Researcher: A tyrosine on a helix sits amid the binding site of our target, PhnH, a phosphonate C-P lyase system protein from Holdemania. The binder is a nanobody, numbered sequentially along its chain.

Target: MNKEQVYSLHRVYRKVLDAMARPGTIQSLQEESAMIRLDGGCLPAAQCLIQLLLDADTTFCAFSADEALERKISQLTYCPIRPLEKAAYVLVTKSVAAALPSVIEQVSGGTLEDPQLGATLIVECSALKSGGELVLKGPGIQEAVRCQIETRAGWIEARAEKNAEFPLGVDLIFVDPKGQLLCLPRTTQISKEAEAWPM

Starting nanobody: QVQLQESGGGLVQAGGSLRLSCAGSGRTSRLRFTAWFRQAPGKEREFVSSIKRGSNIIVYRDSVKGRFTIARDNAANAVYLQMNSLKPEDTAVYYCAASERFSPFQYWGQGTQVTVSS

Backbone model:
Amino acid sequence: MNKEQVYSLHRVYRKVLDAMARPGTIQSLQEESAMIRLDGGCLPAAQCLIQLLLDADTTFCAFSADEALERKISQLTYCPIRPLEKAAYVLVTKSVAAALPSVIEQVSGGTLEDPQLGATLIVECSALKSGGELVLKGPGIQEAVRCQIETRAGWIEARAEKNAEFPLGVDLIFVDPKGQLLCLPRTTQISKEAEAWPM
Amino acid sequence: QVQLQESGGGLVQAGGSLRLSCAGSGRTSRLRFTAWFRQAPGKEREFVSSIKRGSNIIVYRDSVKGRFTIARDNAANAVYLQMNSLKPEDTAVYYCAASERFSPFQYWGQGTQVTVSS
């Protein structure tokens, strides 16, 4: 990895830390995404997270219409592939966005003895800053934060059920085609904003 | 279980240096991320620096970049924070934190006091 790629990963690391500390806020990985060399199959921002988070000392699996993607990631990162219910990191690409609620249901939420075994999901969405407005509350949020995540329906309800008993649950990292990043730790409470639409 | 113990704090004049140490005991082999945080009286705890094990991926808070250096010593099972060119605004209790996963940090030390006098 050359010097410019190393600096890029340091910036990615800081941005993900900031996004987790302040749930619902947007960070941009657009510049860092320009350093990506993995060919196709997932968004450049997801590839930044893969290079940062995956290595030989953790585990993952991936859901994509590209059947070769999971093996390519494992070969690139040396990260072992594990079944969905045991993987530490789970990638859900935009090509299979409709699967996200089912993936959330099946991933590890951890155990009371080891709640840290709950999965971290890297989720590609159609857009951040568009879609139905969500209201967020919880740690890292002074009163409330509003955000928008455009993707297939059902994940909010699935996440709520998965995260129902703290400290169990899963953490979500959303990325979009513009290189935007948004994090929802398991402790973040989500409610939908009612909208008045013409019928 | 994992226990973290900070050491190396103390009183130092502005412009001086201190080296903080974070020693881990227990089931530390799965820890992948170690960070330093600090908290001044009446202020919220703030991030200082973090290091990912097995790589040279490191993050610093902007206000300490170029003055502080984080490093891992695998043989000693320890993470260090070398603090140079200290300023009075660096006065705080410094906490070591560690985790198996990226976030949140699972284990925290009791803290070590750093006081920088003018």

Modeller: That is the target's Tyr13, beside hydrophobic Val16, Leu17 and Met20, with acidic Asp55 and Asp57 on a nearby loop. All structures and binding effects here are predictions, not experimental findings. Mutations are always in the nanobody, and the contact partners I name are the target's.

Researcher: What comes of the first trial, Phe33Leu, Arg53Glu and Arg101Ser?

Modeller: It ranks worse, with no reliable pose. In the parent sequence, CDR1's Phe33 rests on Tyr13, CDR2's Arg53 pairs with Asp57, and CDR3's Arg101 hydrogen-bonds to the backbone from Gln116 to Gly118. Any of these could be missed.

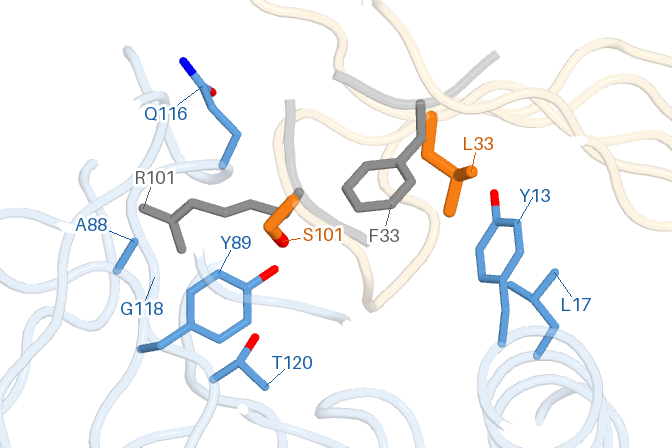
Arg101Ser and Phe33Leu near Tyr13 and Gln116, with old side chains gray, new ones orange and target residues blue. In every panel, a dashed line is a polar contact in that particular model; the text counts only contacts that most of the models share.

Researcher: And Asn56Asp, Ile57Pro and Ile58Phe in CDR2?

Modeller: They score below the parent sequence, and the placement is uncertain. Ile57 lies against Leu9, His10, Tyr13 and Leu52, while its neighbors' backbones bond to His10. Proline might distort that stretch.

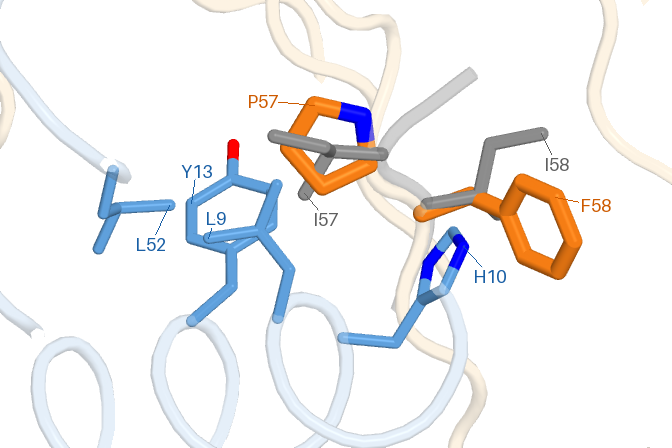
Ile57Pro and Ile58Phe with Leu9, His10 and Tyr13.

Researcher: What about Phe102Tyr in CDR3?

Modeller: It is computed to be unfavorable, without a dependable pose. Phe102 nestles among Tyr13, Val16, Leu17, Met20 and Leu53, where an added hydroxyl may lack both room and a polar partner.

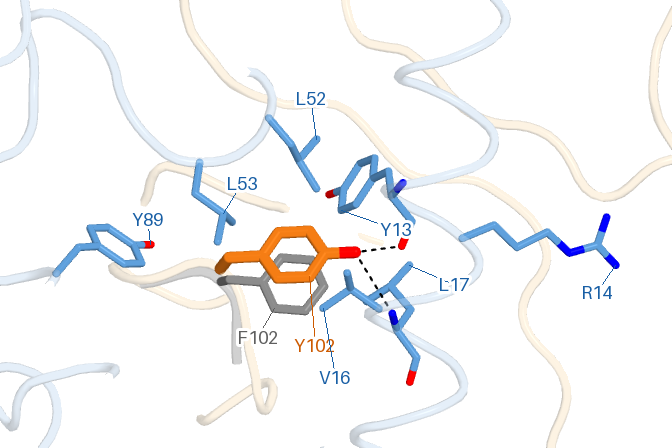
Phe102Tyr with Tyr13, Val16 and Leu17.

Researcher: And Phe102Leu?

Modeller: That ranks better and becomes the parent sequence. Leucine keeps most of the hydrophobic contacts, though it gives up Met20 and a backbone bond to Tyr89. A smaller nonpolar side chain seems to fit more easily.

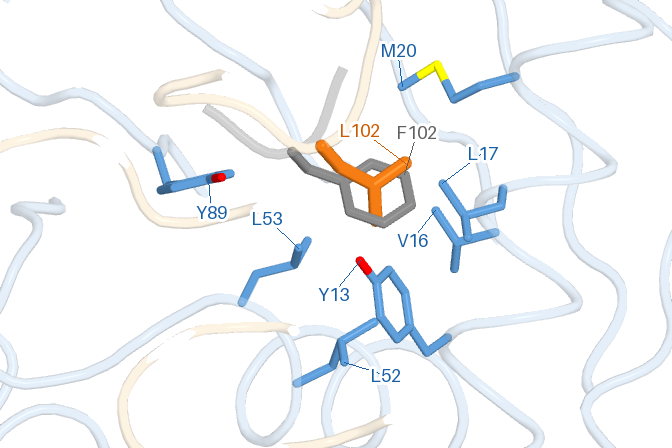
Phe102Leu with Tyr13, Val16, Leu17 and Met20.

Researcher: How does Ile58Thr fare in CDR2?

Modeller: It scores above the parent sequence and is kept. The backbone bond to His10 stays, and threonine's hydroxyl adds a hydrogen bond where isoleucine only packed, a plausible source of the gain.

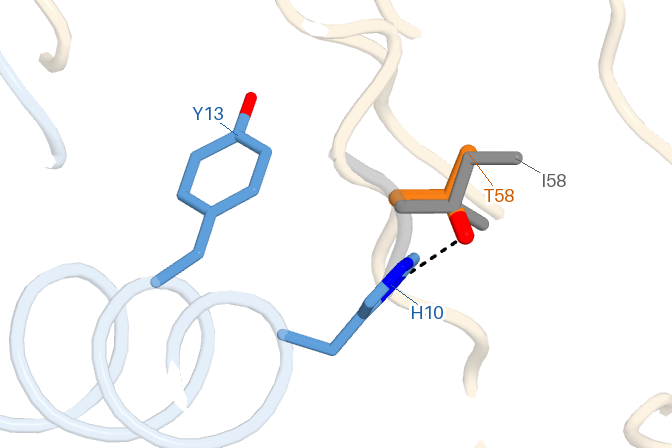
Ile58Thr with His10 and Tyr13.

Researcher: Next, Ile51Pro, Arg101Thr, Ser103Ala and Tyr107Asn?

Modeller: Far worse in rank, with no trustworthy pose. Ile51 and Tyr107 hardly meet the target, but threonine probably cannot reach Arg101's backbone partners. Proline could also disturb the strand entering CDR2.

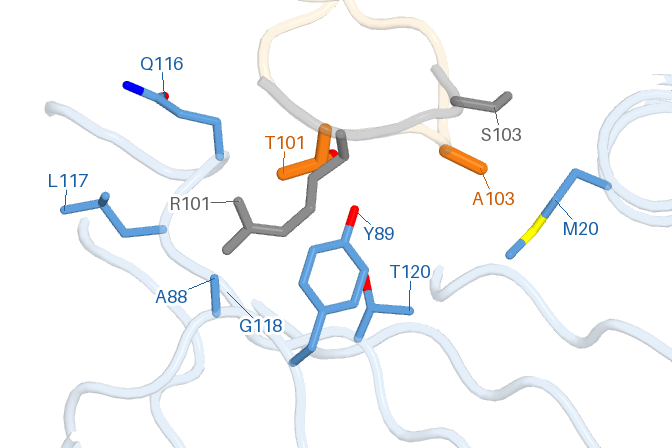
Arg101Thr and Ser103Ala with Met20, Gln116 and Gly118.

Researcher: What of Ser50Asn, Arg101Ser, Leu102Phe and Ser103Glu?

Modeller: The set scores far below the parent sequence, its pose unresolved. It alters Ser50, which bonds to Tyr13 from CDR2, shortens position 101, restores the less favored phenylalanine and introduces charge where Ser103 meets Met20. Their effects cannot be separated.

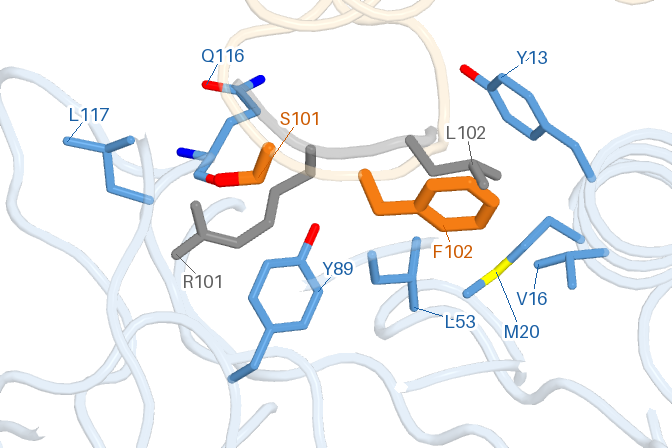
Leu102Phe and Arg101Ser with Tyr13, Val16 and Gln116.

Researcher: Ile51Trp alone?

Modeller: It is computed to be strongly unfavorable. Both residues merely graze Tyr13, so the contacts do not explain it. Tryptophan may crowd the nanobody's own fold.

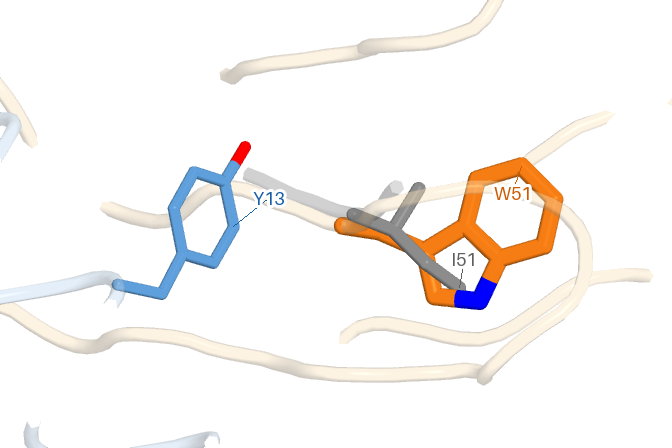
Ile51Trp with Tyr13.

Researcher: What does Arg101Lys do?

Modeller: It ranks better and carries forward. Lysine keeps the backbone bond to Gly118, trading those to Gln116 and Leu117 for Ala88's backbone and Thr120. Its compact amine may suit this cluster of oxygens.

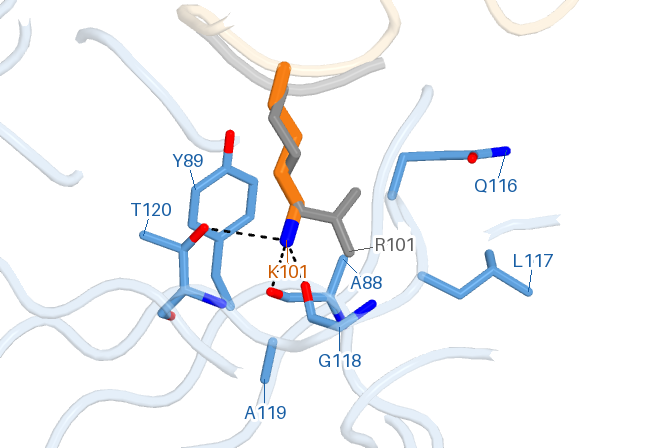
Arg101Lys with Ala88, Gly118 and Thr120.

Researcher: And Gly54Arg in CDR2, with Pro104Arg and Phe105Trp in CDR3?

Modeller: Together they are computed to be favorable, and all are kept. None of the old residues had steady contact. Arg54 now lies against Asp55 and forms a salt bridge with Asp57, while Arg104 and Trp105 only brush the target. The unchanged Ser103 gains a hydrogen bond to Asp171. Charge pairing may help, but no mutation is isolated.

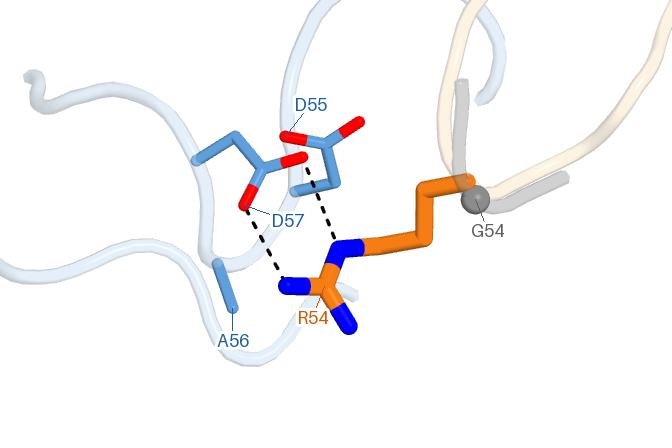
Gly54Arg with Asp55 and Asp57.

Researcher: What happens with Arg30Phe, Arg32Tyr, Ser50Arg and Tyr107Phe?

Modeller: The design ranks far worse and cannot be placed with confidence. CDR1 gives up the charges that pair Arg30 with Asp114 and Arg32 with Asp55, and arginine at position 50 may crowd Tyr13.

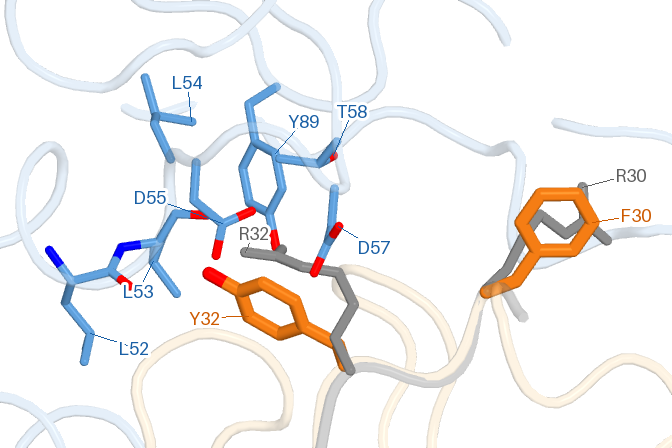
Arg32Tyr and Arg30Phe, laid onto the parent sequence's pose, with Leu53, Asp55 and Tyr89.

Researcher: Then Arg30Ile, Thr34Ser, Ser99Ala and Glu100Val?

Modeller: This trial scores above the parent sequence and replaces it. In CDR3, Val100 still rests on Gln116 but removes a negative charge near Asp114, possibly easing repulsion. Arg30's salt bridge to Asp114 goes, and the nanobody's Arg27 takes it over. Ser34 and Ala99 make little or no contact. Credit belongs to the group.

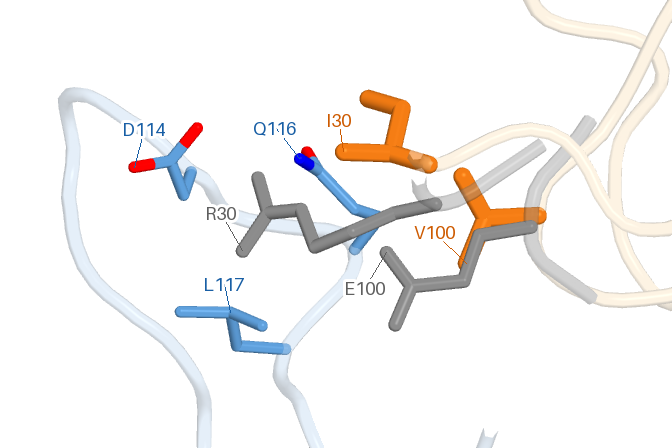
Glu100Val and Arg30Ile with Asp114 and Gln116.

Researcher: How about Arg104Leu?

Modeller: It ranks worse. Arginine skims Pro167 and leucine skims Gln116 and Arg186, but Ser103 loses its hold on Asp171. Position 104 may act indirectly, through the shape of CDR3.

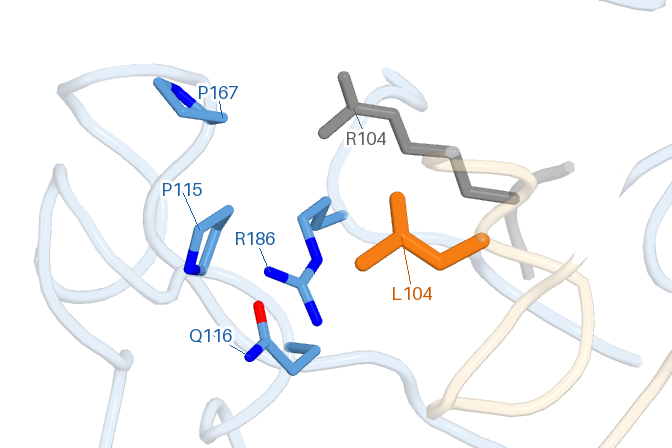
Arg104Leu with Gln116, Pro167 and Arg186.

Researcher: And Ile30Thr, Arg54Tyr and Ile57Phe?

Modeller: They are computed to be strongly unfavorable, leaving the pose in doubt. Ile30 has little contact to lose. Tyrosine cannot reproduce Arg54's salt bridge to Asp57, and phenylalanine may be too bulky against Leu9, His10 and Tyr13.

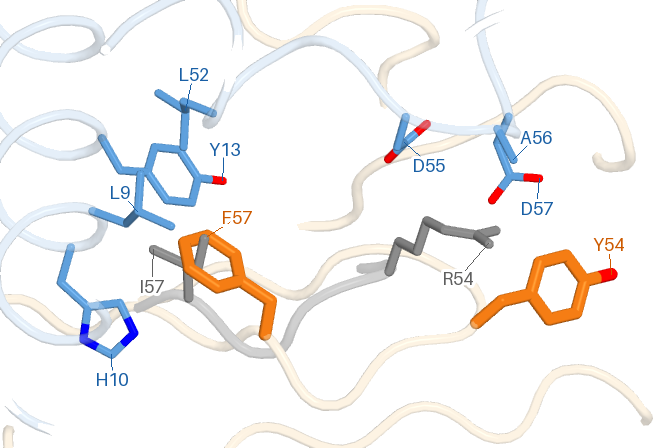
Ile57Phe and Arg54Tyr with His10, Tyr13 and Asp57.

Researcher: What about Arg32Met, Ser34Asp, Lys101Gly and Ser103Asn?

Modeller: That scores far below the parent sequence. Met32 touches Asp57 but loses the bonds to Asp55 and Leu53's backbone. Gly101 and Asp34 make no lasting contact, and Asn103 trades Asp171 for Leu17. The lost polar anchors probably outweigh a new salt bridge from Arg104 to Asp171.

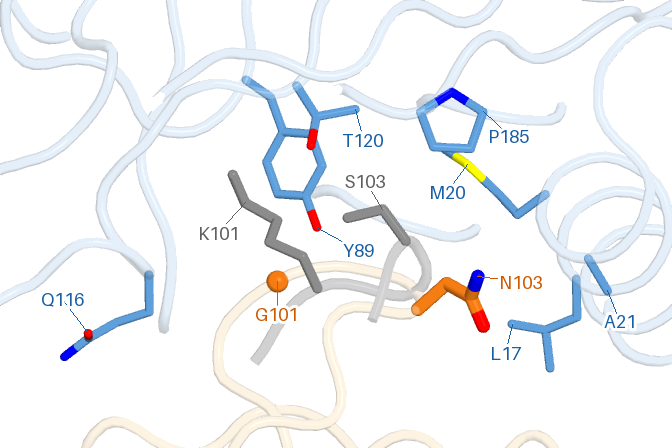
Lys101Gly and Ser103Asn with Leu17, Met20 and Thr120.

Researcher: Lys101Phe by itself?

Modeller: It is computed to be unfavorable. The ring settles against Gln116 and Arg186, abandoning the hydrogen bonds to Ala88, Gly118 and Thr120. Packing apparently cannot replace a donor here.

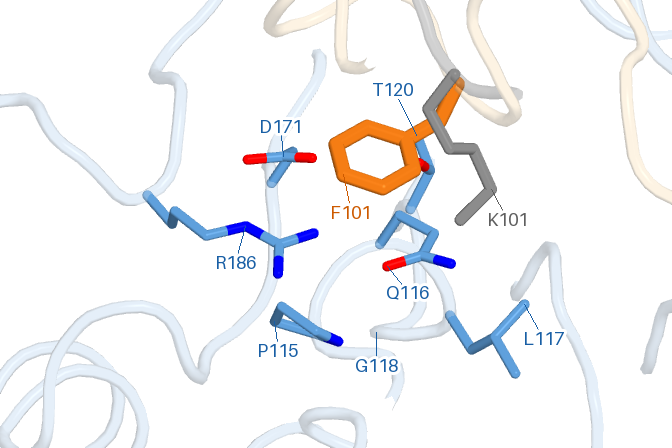
Lys101Phe with Gln116, Gly118, Thr120 and Arg186.

Researcher: And Leu31Val, Asn56Gly, Arg104Phe and Gln106Asn?

Modeller: The combination ranks far worse. Positions 31 and 56 stay marginal, while Phe104 packs against Pro115, Gln116 and Arg186, and Asn106 against Gln116. Ser103 again lets go of Asp171, which may contribute.

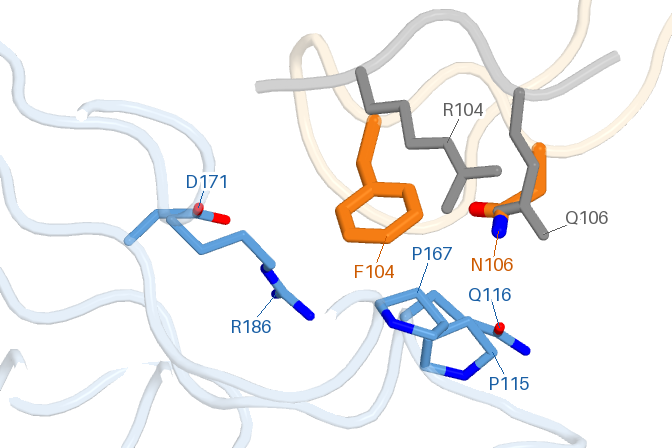
Arg104Phe and Gln106Asn with Pro115, Gln116 and Arg186.

Researcher: What does Ser50Glu give?

Modeller: It scores far below the parent sequence. Glutamate still bonds to Tyr13, but also reaches Leu17, which the framework's Phe47 no longer touches. Ser103 loses Asp171 too. Burying a charge beside leucine is a likely cost.

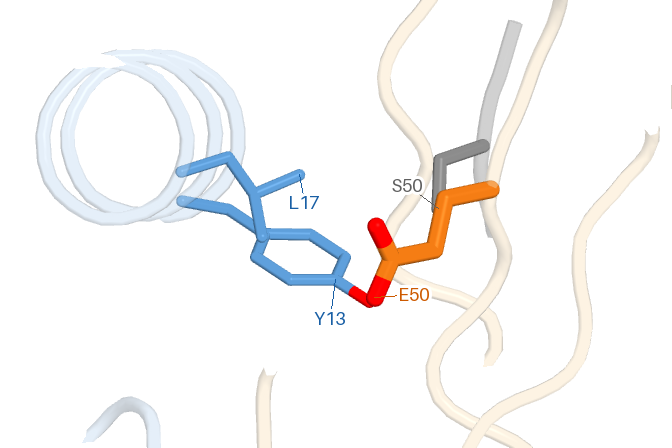
Ser50Glu with Tyr13 and Leu17.

Researcher: Which design comes out best overall?

Modeller: The one carrying Arg30Ile, Thr34Ser, Gly54Arg, Ile58Thr, Ser99Ala, Glu100Val, Arg101Lys, Phe102Leu, Pro104Arg and Phe105Trp. It ranks far better than the start, with a confidently predicted interface.

Final nanobody: QVQLQESGGGLVQAGGSLRLSCAGSGRTSILRFSAWFRQAPGKEREFVSSIKRRSNITVYRDSVKGRFTIARDNAANAVYLQMNSLKPEDTAVYYCAAAVKLSRWQYWGQGTQVTVSS

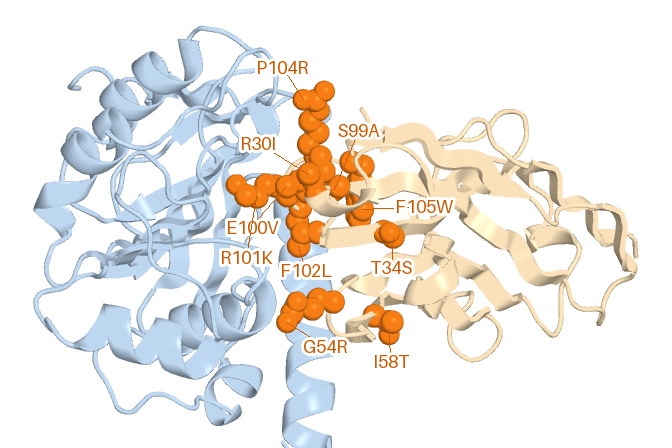
The whole final complex, with the target pale blue, the nanobody pale orange and the changed side chains as orange spheres.

Researcher: So what does this target want from a binder?

Modeller: The predictions favor nonpolar cover over its Tyr13 helix, from the nanobody's Phe33, Phe47, Ile57, Val59 and Leu102, with a small Ser50 bonding to the tyrosine. Around that, they favor hydrogen bonds from Thr58 to His10, from Lys101 to Ala88, Gly118 and Thr120, and from Ser103 to Asp171. Opposite charges line the rim: Arg32 and Lys52 meet Asp55, Arg54 meets Asp57, Arg27 meets Asp114, and the framework's Asp62 meets Arg14.

Single mutations argue against glutamate at nanobody position 50, tryptophan at 51, phenylalanine at 101, aromatics at 102 and leucine at 104. Less directly, the combined trials suggest keeping acid away from position 100 and preserving the positive charges facing the target's acidic loop.